The target is the divalent-cation tolerance protein CutA from unclassified Candidatus Aminicenantes.

Target sequence: MTQSNRSPLKTSFSLVLTTVPDQATGESLAHLLLEKRAAACVTIIGGGESFFWWEGKVQKEKELVILIKTKKDNFNQLVELISRHHPYEVPEIIALPIEAGFQPYLEWIKNETSLLNE

Starting nanobody (VHH), numbered sequentially along the chain: QVQLVETGGGLVQAGGSLRLSCATSGFTFSRRSMGWYRQAPGKERELVASITRYGVPIYADSVKGRFTISRDNAKNTISLEMNSLKPDDTAVYYCNIFGAFRGPSENWGQGTQVTVSS

The predicted pose of the binder on its target:
């Protein structure tokens, strides 16, 4: 990224979050996203609990947090893939910009999410 | 009212097969993702297999290659073909609907007992 090497701002990469009810769903999504090159890395974190309003009550659900490292430009592809393969009708799918990162790691994300297998 | 009725359990020798069925009513079946869960004595209920509203199956590692989930939108049923059964598969099996946002629905049925003898 020679054209943007002087920018102090956000990179061209995103951390996308979703949550899943169980390990099998998380692993299925991880494999799908990697096979489609929509993500470079998918991390599954257990031990999450979500509290939220639903039908007039605060509900609590155990879940796993899924961290997806990818290019910003892949977000719409991620939404399509996740929403079609997620058991929930309205899954959490949100993106956070990666402001900075270790450059070899960011280059790796770029290579693994390219049309070329690089 | 949502109703979920599990059938097809029984006693079977290790290496044997069973087919579980889940009859459903009271909701728009074709728009919902469904799952099979199991609970052994002293353990938490765990997801065994799920199938999205689009027909995409997901399996726990412990049952991959041995179990097959399917859905029939015309009959409002899901099924679980269980082959190569092991004593560790002994549990009460339940079906359920995935919630719109998170978690399974609160509409658990009675379940069906599967017992695999060695």
């Amino acid at each position: 990224m020679t054209q943007s090497n002087r920018s102090p701002l956000k990179t061209s990469f995103s951390l996308v979050l979703t949550t899943v009810p169980d390990q099998a769903t998380g692993e299925s999504l991880a494999h799908l996203l990697l096979e489609k090159r929509a993500a470079a890395c998918v991390t599954i974190i257990g031990g999450g609990e979500s509290f939220f309003w639903w039908e007039g009550k605060v509900q609590k659900e155990k879940e796993l947090v899924i961290l997806i490292k990818t290019k910003k430009d892949n977000f719409n592809q991620l939404v399509e893939l996740i929403s079609r393969h997620h058991p929930y009708e309205v899954p959490e799918i949100i993106a956070l910009p990666i402001e900075a990162g270790f450059q070899p790691y960011l280059e790796w994300i770029k290579n693994e999410t390219s049309l070329l297998n690089e | 009212q949502v109703q979920l009725v599990e059938t097809g359990g029984g006693l079977v020798q290790a290496g044997g097969s069973l087919r579980l069925s889940c009859a459903t009513s009271g909701f728009t079946f074709s728009r919902r993702s469904m799952g099979w869960y199991r609970q052994a004595p002293g353990k938490e209920r765990e997801l065994v297999a799920s199938i999205t509203r689009y027909g995409v199956p997901i399996y726990a590692d412990s049952v991959k290659g041995r179990f097959t989930i399917s859905r029939d939108n015309a009959k409002n049923t899901i099924s679980l073909e269980m082959n190569s059964l092991k004593p560790d598969d002994t549990a009460v099996y339940y079906c359920n609907i995935f919630g719109a946002f998170r978690g399974p629905s609160e509409n658990w049925g009675q379940g069906t007992q599967v017992t695999v003898s060695s």

Nothing here has been assayed: every structure and every effect on binding is a model's prediction.

The first mutant combines I58→D and E106→Y. In the starting binder, I58 of CDR2 rests on the target's helical residues A24, T25 and S28, while E106 of CDR3 only grazes target Q59. Per the predictions, the pair appears to compromise binding severely. No reliable bound structure emerges, and the starting design stays. A charged aspartate is probably a poor replacement for a nonpolar contact with the helix, though the two substitutions cannot be separated.

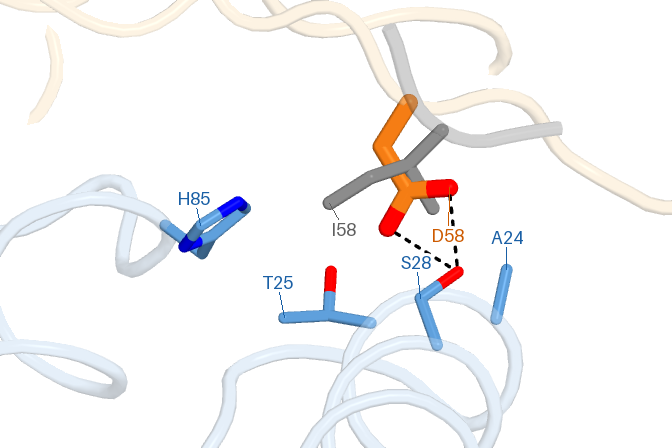
I58→D beside target A24, T25, S28 and H85, with the old side chain in gray, the new one in orange and target residues in blue. Here and below, any dashes link polar atoms that lie close in one sampled model; the text goes by what most predictions agree on, which may be fewer bonds.

Y59→F removes the hydroxyl from a CDR2 tyrosine that just brushes target A24. Its predicted effect on binding, judged against the best design so far, is neutral. Phenylalanine makes the same marginal contact, which suggests that the hydroxyl adds little to the interface. The binder keeps Y59.

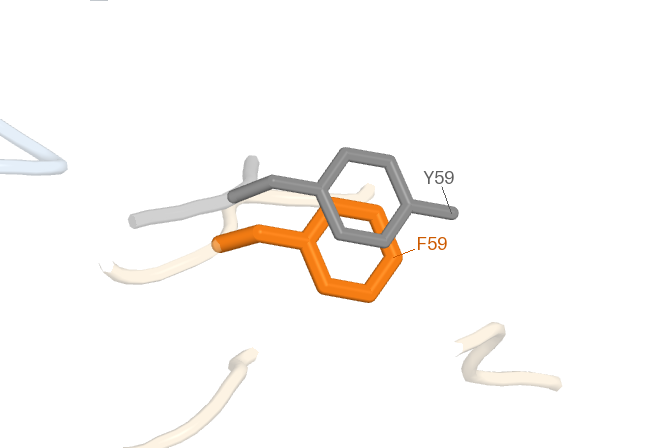
Y59→F, with no target residue near enough to be drawn.

S33→Y changes a CDR1 serine that sits against target P87 and hydrogen-bonds to its backbone. Summed up briefly, the prediction is much worse. The model cannot place the mutant with confidence, and S33 stays. A tyrosine ring is likely too large here, and would hold its hydroxyl too far out to make the same bond.

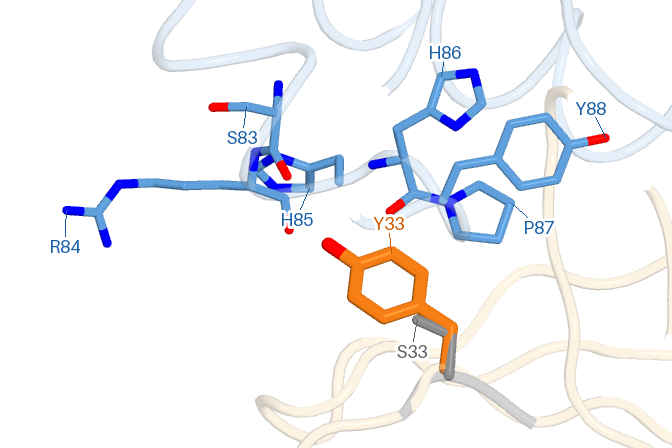
S33→Y laid onto the earlier design's pose, with target residues S83 through Y88.

The next mutant carries I58→F, F98→R and A100→F. Binder I58 lies on target A24, T25 and S28, and binder F98 on target P87 and Y88. Binder A100 touches target W54 and pairs its backbone with target E89 and V90. With these substitutions, binding is expected to fall far below that of the best design so far. No dependable complex is found, and none is kept. Added bulk or a charge on a nonpolar patch could each be responsible.

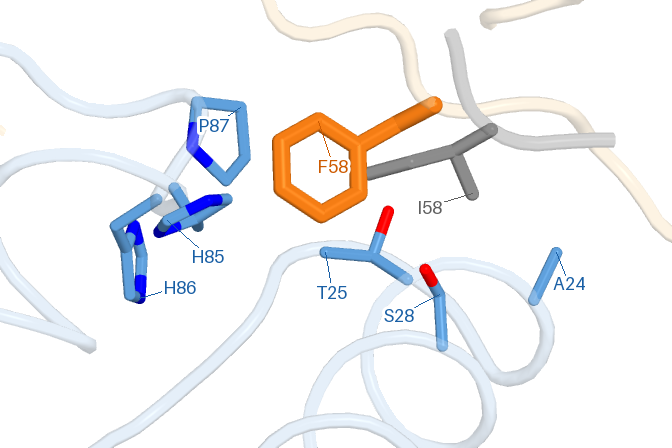
I58→F with target A24, T25, S28 and H85 through P87.

F101→G strips the side chain from a CDR3 residue that leans on target W54. The mutant is predicted to bind much less strongly than the best design so far. It has no convincing binding mode and is dropped. Losing the aromatic contact probably matters, and glycine may also loosen the loop.

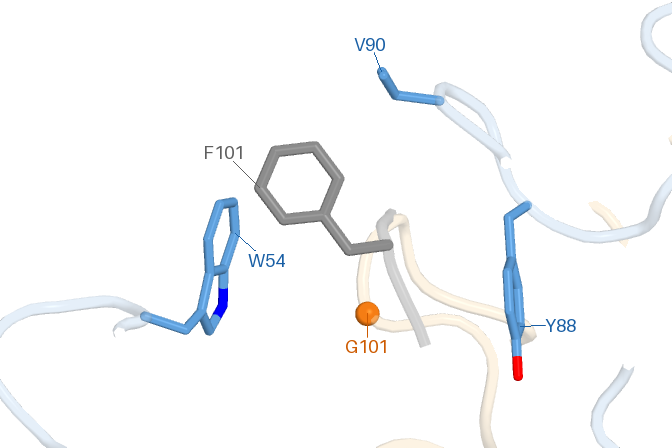
F101→G laid onto the earlier design's pose, near target W54, Y88 and V90.

G99→V adds a side chain where the binder's CDR3 only skims target P87, Y88 and E89. In the model, it appears to compromise binding badly. The binder's placement becomes uncertain, and G99 stays. Such faint contacts do not explain the loss, but a branched, nonpolar side chain may distort the loop or suit its acidic surroundings poorly.

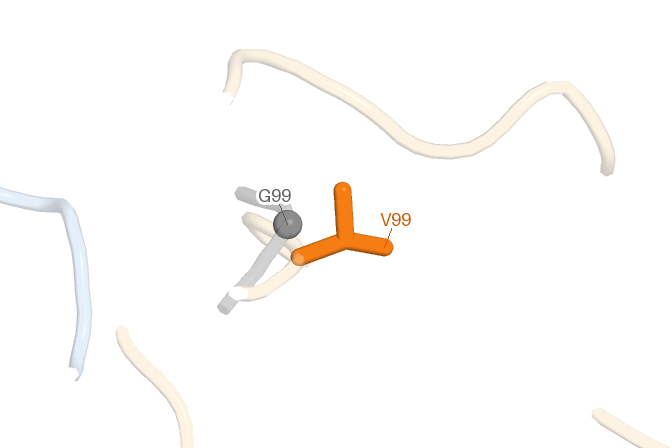
G99→V, with no target residue within drawing distance.

G99→Y, F101→P and R102→K come together in CDR3. Binder G99 hardly meets the target, and binder F101 contacts target W54. Binder R102 lies among target S50, F52, E61, E63 and Y88, with salt bridges to target E63 and E92. The computed effect on binding is a large reduction. No trustworthy structure is available to assign blame, and the set is discarded. One plausible cause is proline, which removes an aromatic ring and constrains the backbone.

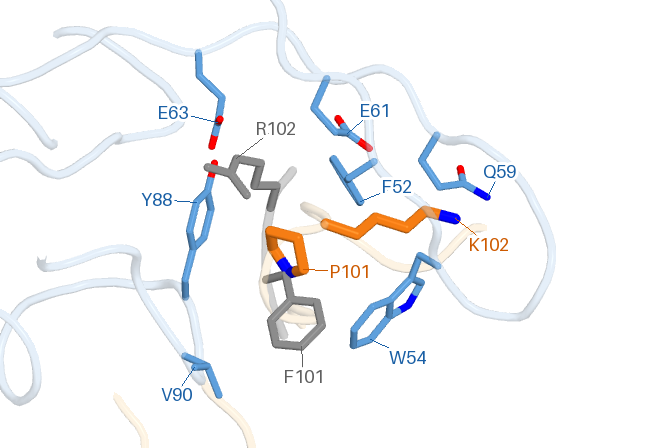
R102→K and F101→P among target F52, W54, E61, E63, Y88 and V90.

Another CDR3 mutant has F98→I, F101→G and R102→Y. The original residues contact, respectively, target P87 and Y88, target W54, and the target's acidic site at E63 and E92. In short, predicted binding is far worse. The model settles on no clear complex, and nothing carries forward. F101→G is damaging enough alone to account for this, and tyrosine at 102 also cannot form salt bridges.

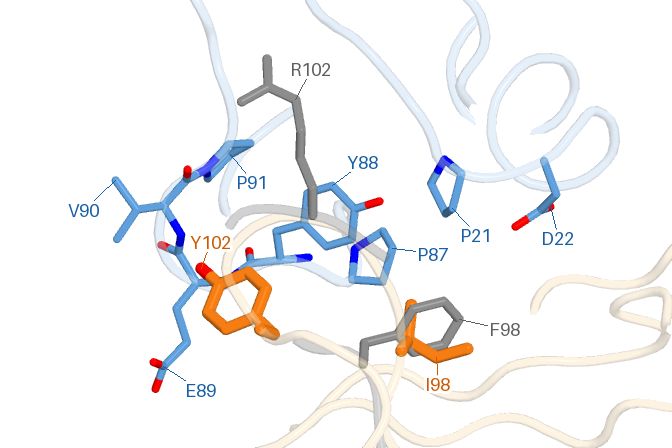
R102→Y and F98→I laid onto the earlier design's pose, with target P21, D22 and P87 through P91.

T52→I replaces a CDR2 threonine that touches target H85. Binding is expected to increase relative to the best design so far, and the substitution is carried forward. Isoleucine spans target H85, H86 and P87, so a larger nonpolar side chain probably covers this stretch more fully. Shifts elsewhere may contribute: binder R32 gains a salt bridge to target E89, and binder E106 a hydrogen bond to target Q59. Binder V56 eases away from target H85.

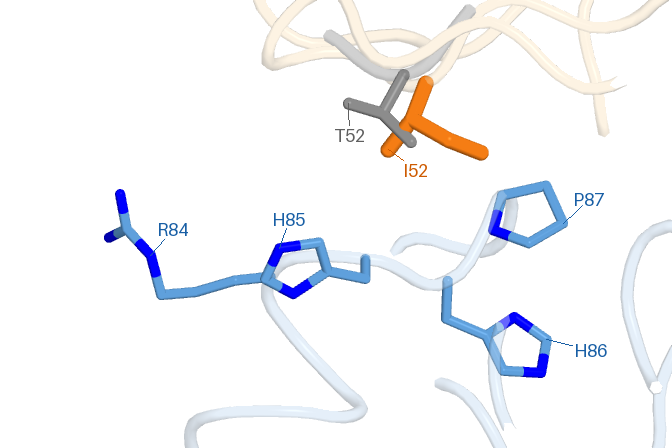
T52→I with target R84, H85, H86 and P87.

On that background come V56→Y and A100→V. Binder V56 now scarcely reaches target H85, while binder A100 contacts target W54 and E89 and makes backbone hydrogen bonds with E89 and V90. The mutant is predicted to bind more strongly than the best design so far, and both substitutions are kept. Y56 hydrogen-bonds to target S28 and lies against H85. V100 preserves the backbone pairing, with its side chain on target W54 and V90. Either or both may help by filling space at the interface.

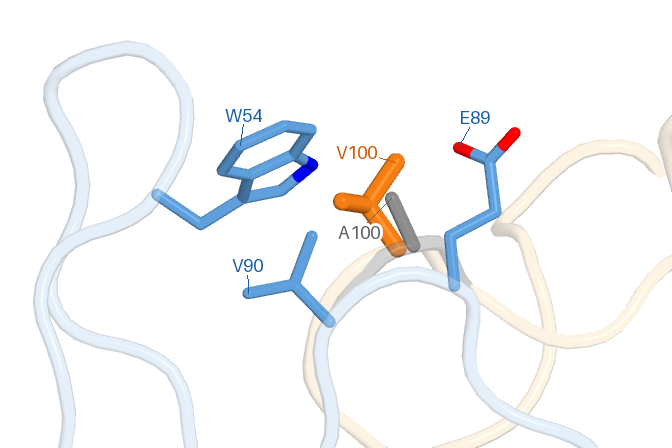
A100→V with target W54, E89 and V90.

F98→A, R102→M and P104→G follow. Binder F98 covers target P21, P87 and Y88, and binder P104 grazes target E61. Binder R102 bridges to target E63 and E92 and now hydrogen-bonds to target T19. Per the model, the combination appears to weaken binding greatly. It yields no reliable complex and is set aside. The loss of the ring at 98 and of the charge at 102 are both likely contributors, though neither is tested alone.

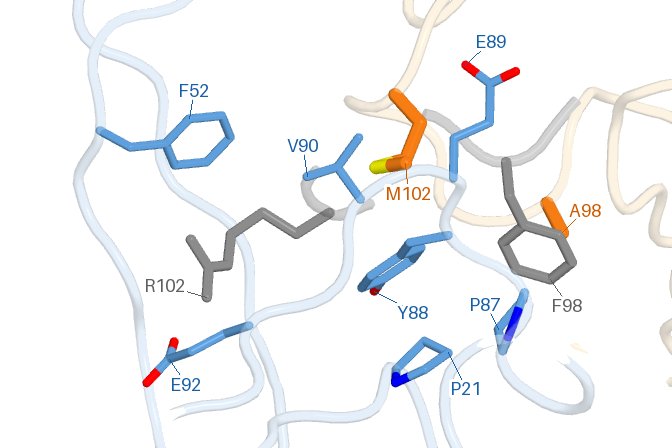
R102→M and F98→A laid onto the earlier design's pose, near target P21, F52, P87, Y88 and E92.

I58→L and F101→I exchange one nonpolar residue for another at each site. Binder I58 rests on target A24, T25 and S28, and binder F101 on target W54 and V90. The modelled effect, judged against the best design so far, is a reduction in binding, so neither is kept. Both new residues retain those partners, and I101 also reaches target F52, but binder Y56 loses its packing against target H85. Side-chain shape may matter more here than simply touching the same neighbours.

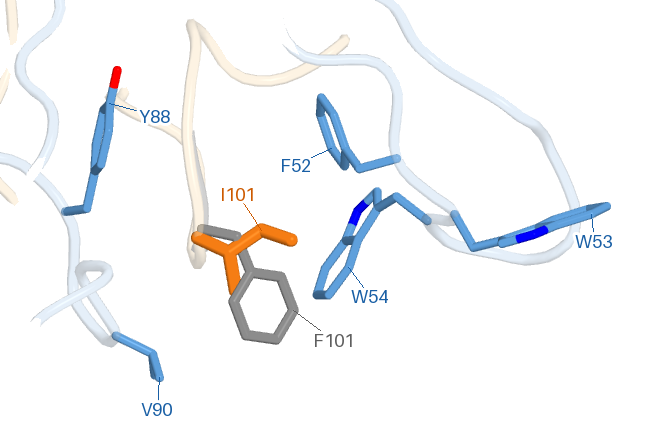
F101→I with target F52, W53, W54, Y88 and V90.

The next mutant has R31→N, R53→Y and I58→D. Binder R31 is at the fringe of target E89, R53 hydrogen-bonds to the backbone of target S83 and H86, and I58 sits on the target's A24 helix. Put briefly, the computed result is much worse. The binder finds no well-defined position, and the set is rejected. I58→D is a suspect because it also appears in the first mutant, but losing the hydrogen bonds of R53 could be costly too.

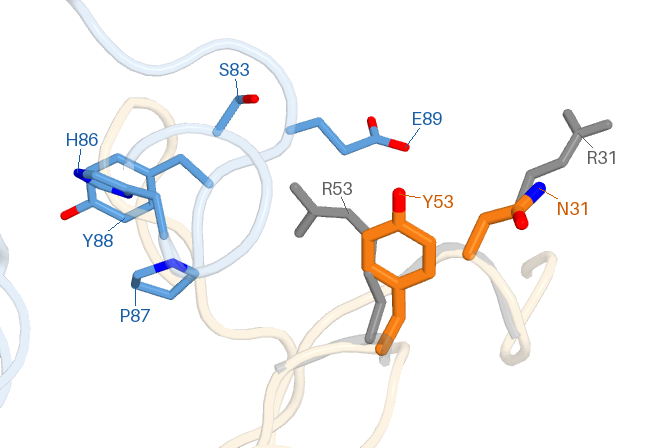
R53→Y and R31→N laid onto the earlier design's pose, with target S83 and H86 through E89.

Y56→T, F98→Y and V100→W are tried together. Binder Y56 engages target S28 and H85, F98 covers target P21, P87 and Y88, and V100 touches target W54 and V90. Binding is expected to decrease relative to the best design so far, which stays. T56 loses the hydrogen bond and hardly reaches target H85, whereas Y98 keeps its partners and W100 adds packing on target E89. Binder F101 gains target F52, but binder R32 stops packing on target E89 and binder R102 loses its bond to target T19. The losses plausibly outweigh the added packing.

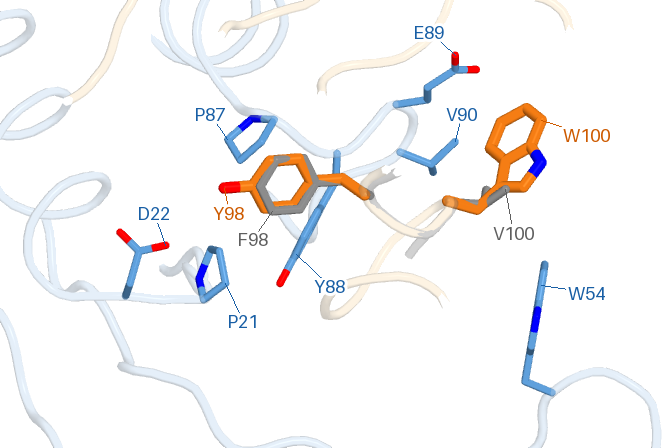
V100→W and F98→Y with target P21, D22, W54 and P87 through V90.

G99→I alters the binder glycine that lightly brushes target Y88 and E89. This mutant is predicted to bind far less strongly than the best design so far. It cannot be placed reliably and is dropped. As with valine, the contacts offer no explanation, though both results suggest that the loop tolerates β-branched, nonpolar residues poorly here.

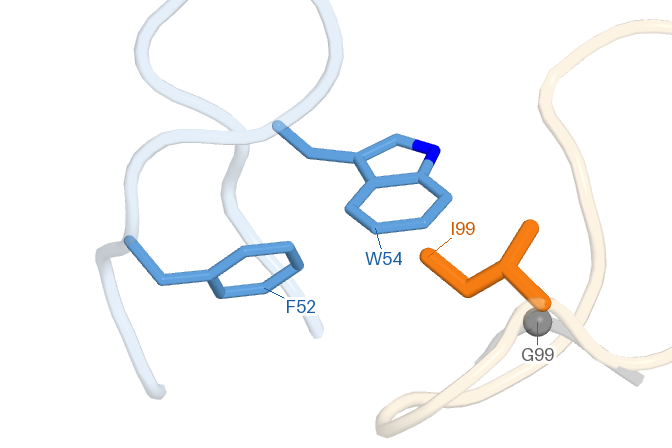
G99→I with target F52 and W54.

V100→P and R102→G affect the binder residue paired with the backbone of target E89 and V90 and the one salt-bridged to target E63 and E92. Per the predictions, the pair appears to impair binding severely, and it is not kept. P100 still touches target W54 and retains backbone pairing in the model. G102 merely skims target E61 and Y88, and binder G103 loses its hydrogen bond to Y88. Binder E106 trades target Q59 for a salt bridge with target K57. Emptying the acidic site is the likeliest cause, although proline may add strain.

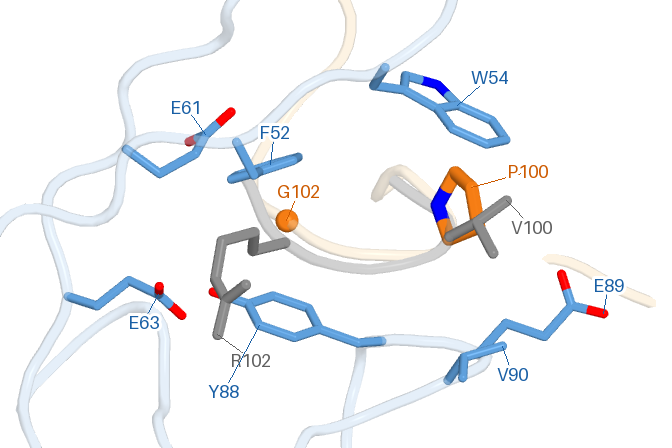
V100→P and R102→G with target F52, W54, E61, E63 and Y88 through V90.

G99→R, R102→K and P104→V make up the next mutant. Binder G99 grazes target Y88 and E89, and binder P104 grazes target E61. Binder R102 engages target T19, S50, F52, E63, Y88 and E92. The predicted effect on binding is an improvement, and all three are carried forward. R99 forms a salt bridge with target E61, K102 keeps the arginine's contacts, and V104 has no lasting contact. Binder R32 stops packing on target E89, V100 leaves target W54, and E106 loses its bond to target Q59. The new salt bridge is an attractive explanation, since a long, flexible cation can reach an acid as valine and isoleucine cannot, but no mutant isolates it.

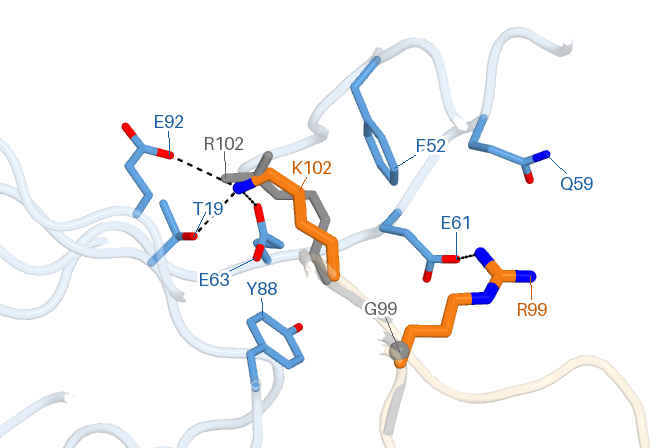
R102→K and G99→R with target T19, F52, E61, E63, Y88 and E92.

I58→S, R99→K and F101→Y are made on that design. Binder I58 rests on target A24, T25 and S28, R99 pairs with target E61, and F101 lies on target W54 and V90. In brief, predicted binding is far worse, and none is kept. K99 and Y101 preserve their contacts, but S58 touches only target A24, and binder Y56 loses its hydrogen bond to target S28. This points to a weaker hold on the helix, without proving that I58→S is responsible.

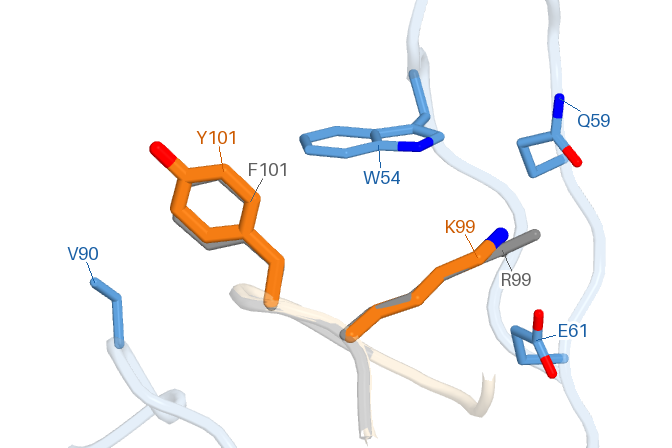
R99→K and F101→Y with target W54, Q59, E61 and V90.

The best design overall carries T52→I, V56→Y, G99→R, A100→V, R102→K and P104→V, and is predicted to bind far better than the starting nanobody.

Final sequence: QVQLVETGGGLVQAGGSLRLSCATSGFTFSRRSMGWYRQAPGKERELVASIIRYGYPIYADSVKGRFTISRDNAKNTISLEMNSLKPDDTAVYYCNIFRVFKGVSENWGQGTQVTVSS

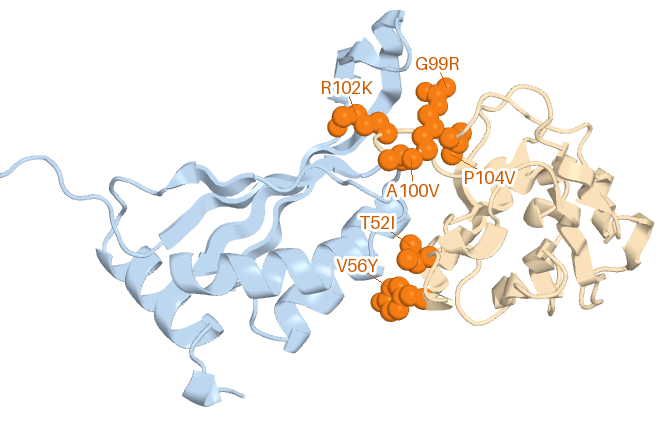
The final complex, with the target in pale blue, the binder in pale orange and the side chains that differ from the start as orange spheres.

Against CutA, the predictions favor a CDR3 that brings positive charge to the target's acids and nonpolar side chains to the nearby rings. Binder position 102 suits lysine or arginine, reaching target E63 and E92, and a long cation at 99 can add target E61. Phenylalanine is favored at binder 98, over target P21, P87 and Y88, and at binder 101, on target W54 and V90. Between them, a compact residue such as valine at 100 pairs its backbone with target E89 and V90.

Outside CDR3, the predictions favor isoleucine at binder 52 along target H85 to P87, tyrosine at 56 between target S28 and H85, and isoleucine at 58 on the target's A24 helix. A small serine at binder 33 and arginine at 53 supply hydrogen bonds to the target's backbone. The clearest things to avoid in the binder, each tested alone, are tyrosine at 33, valine or isoleucine at 99, and glycine at 101. Combined mutants also argue against a small polar or acidic residue at 58, losing the ring at 98, and removing the charge at 102.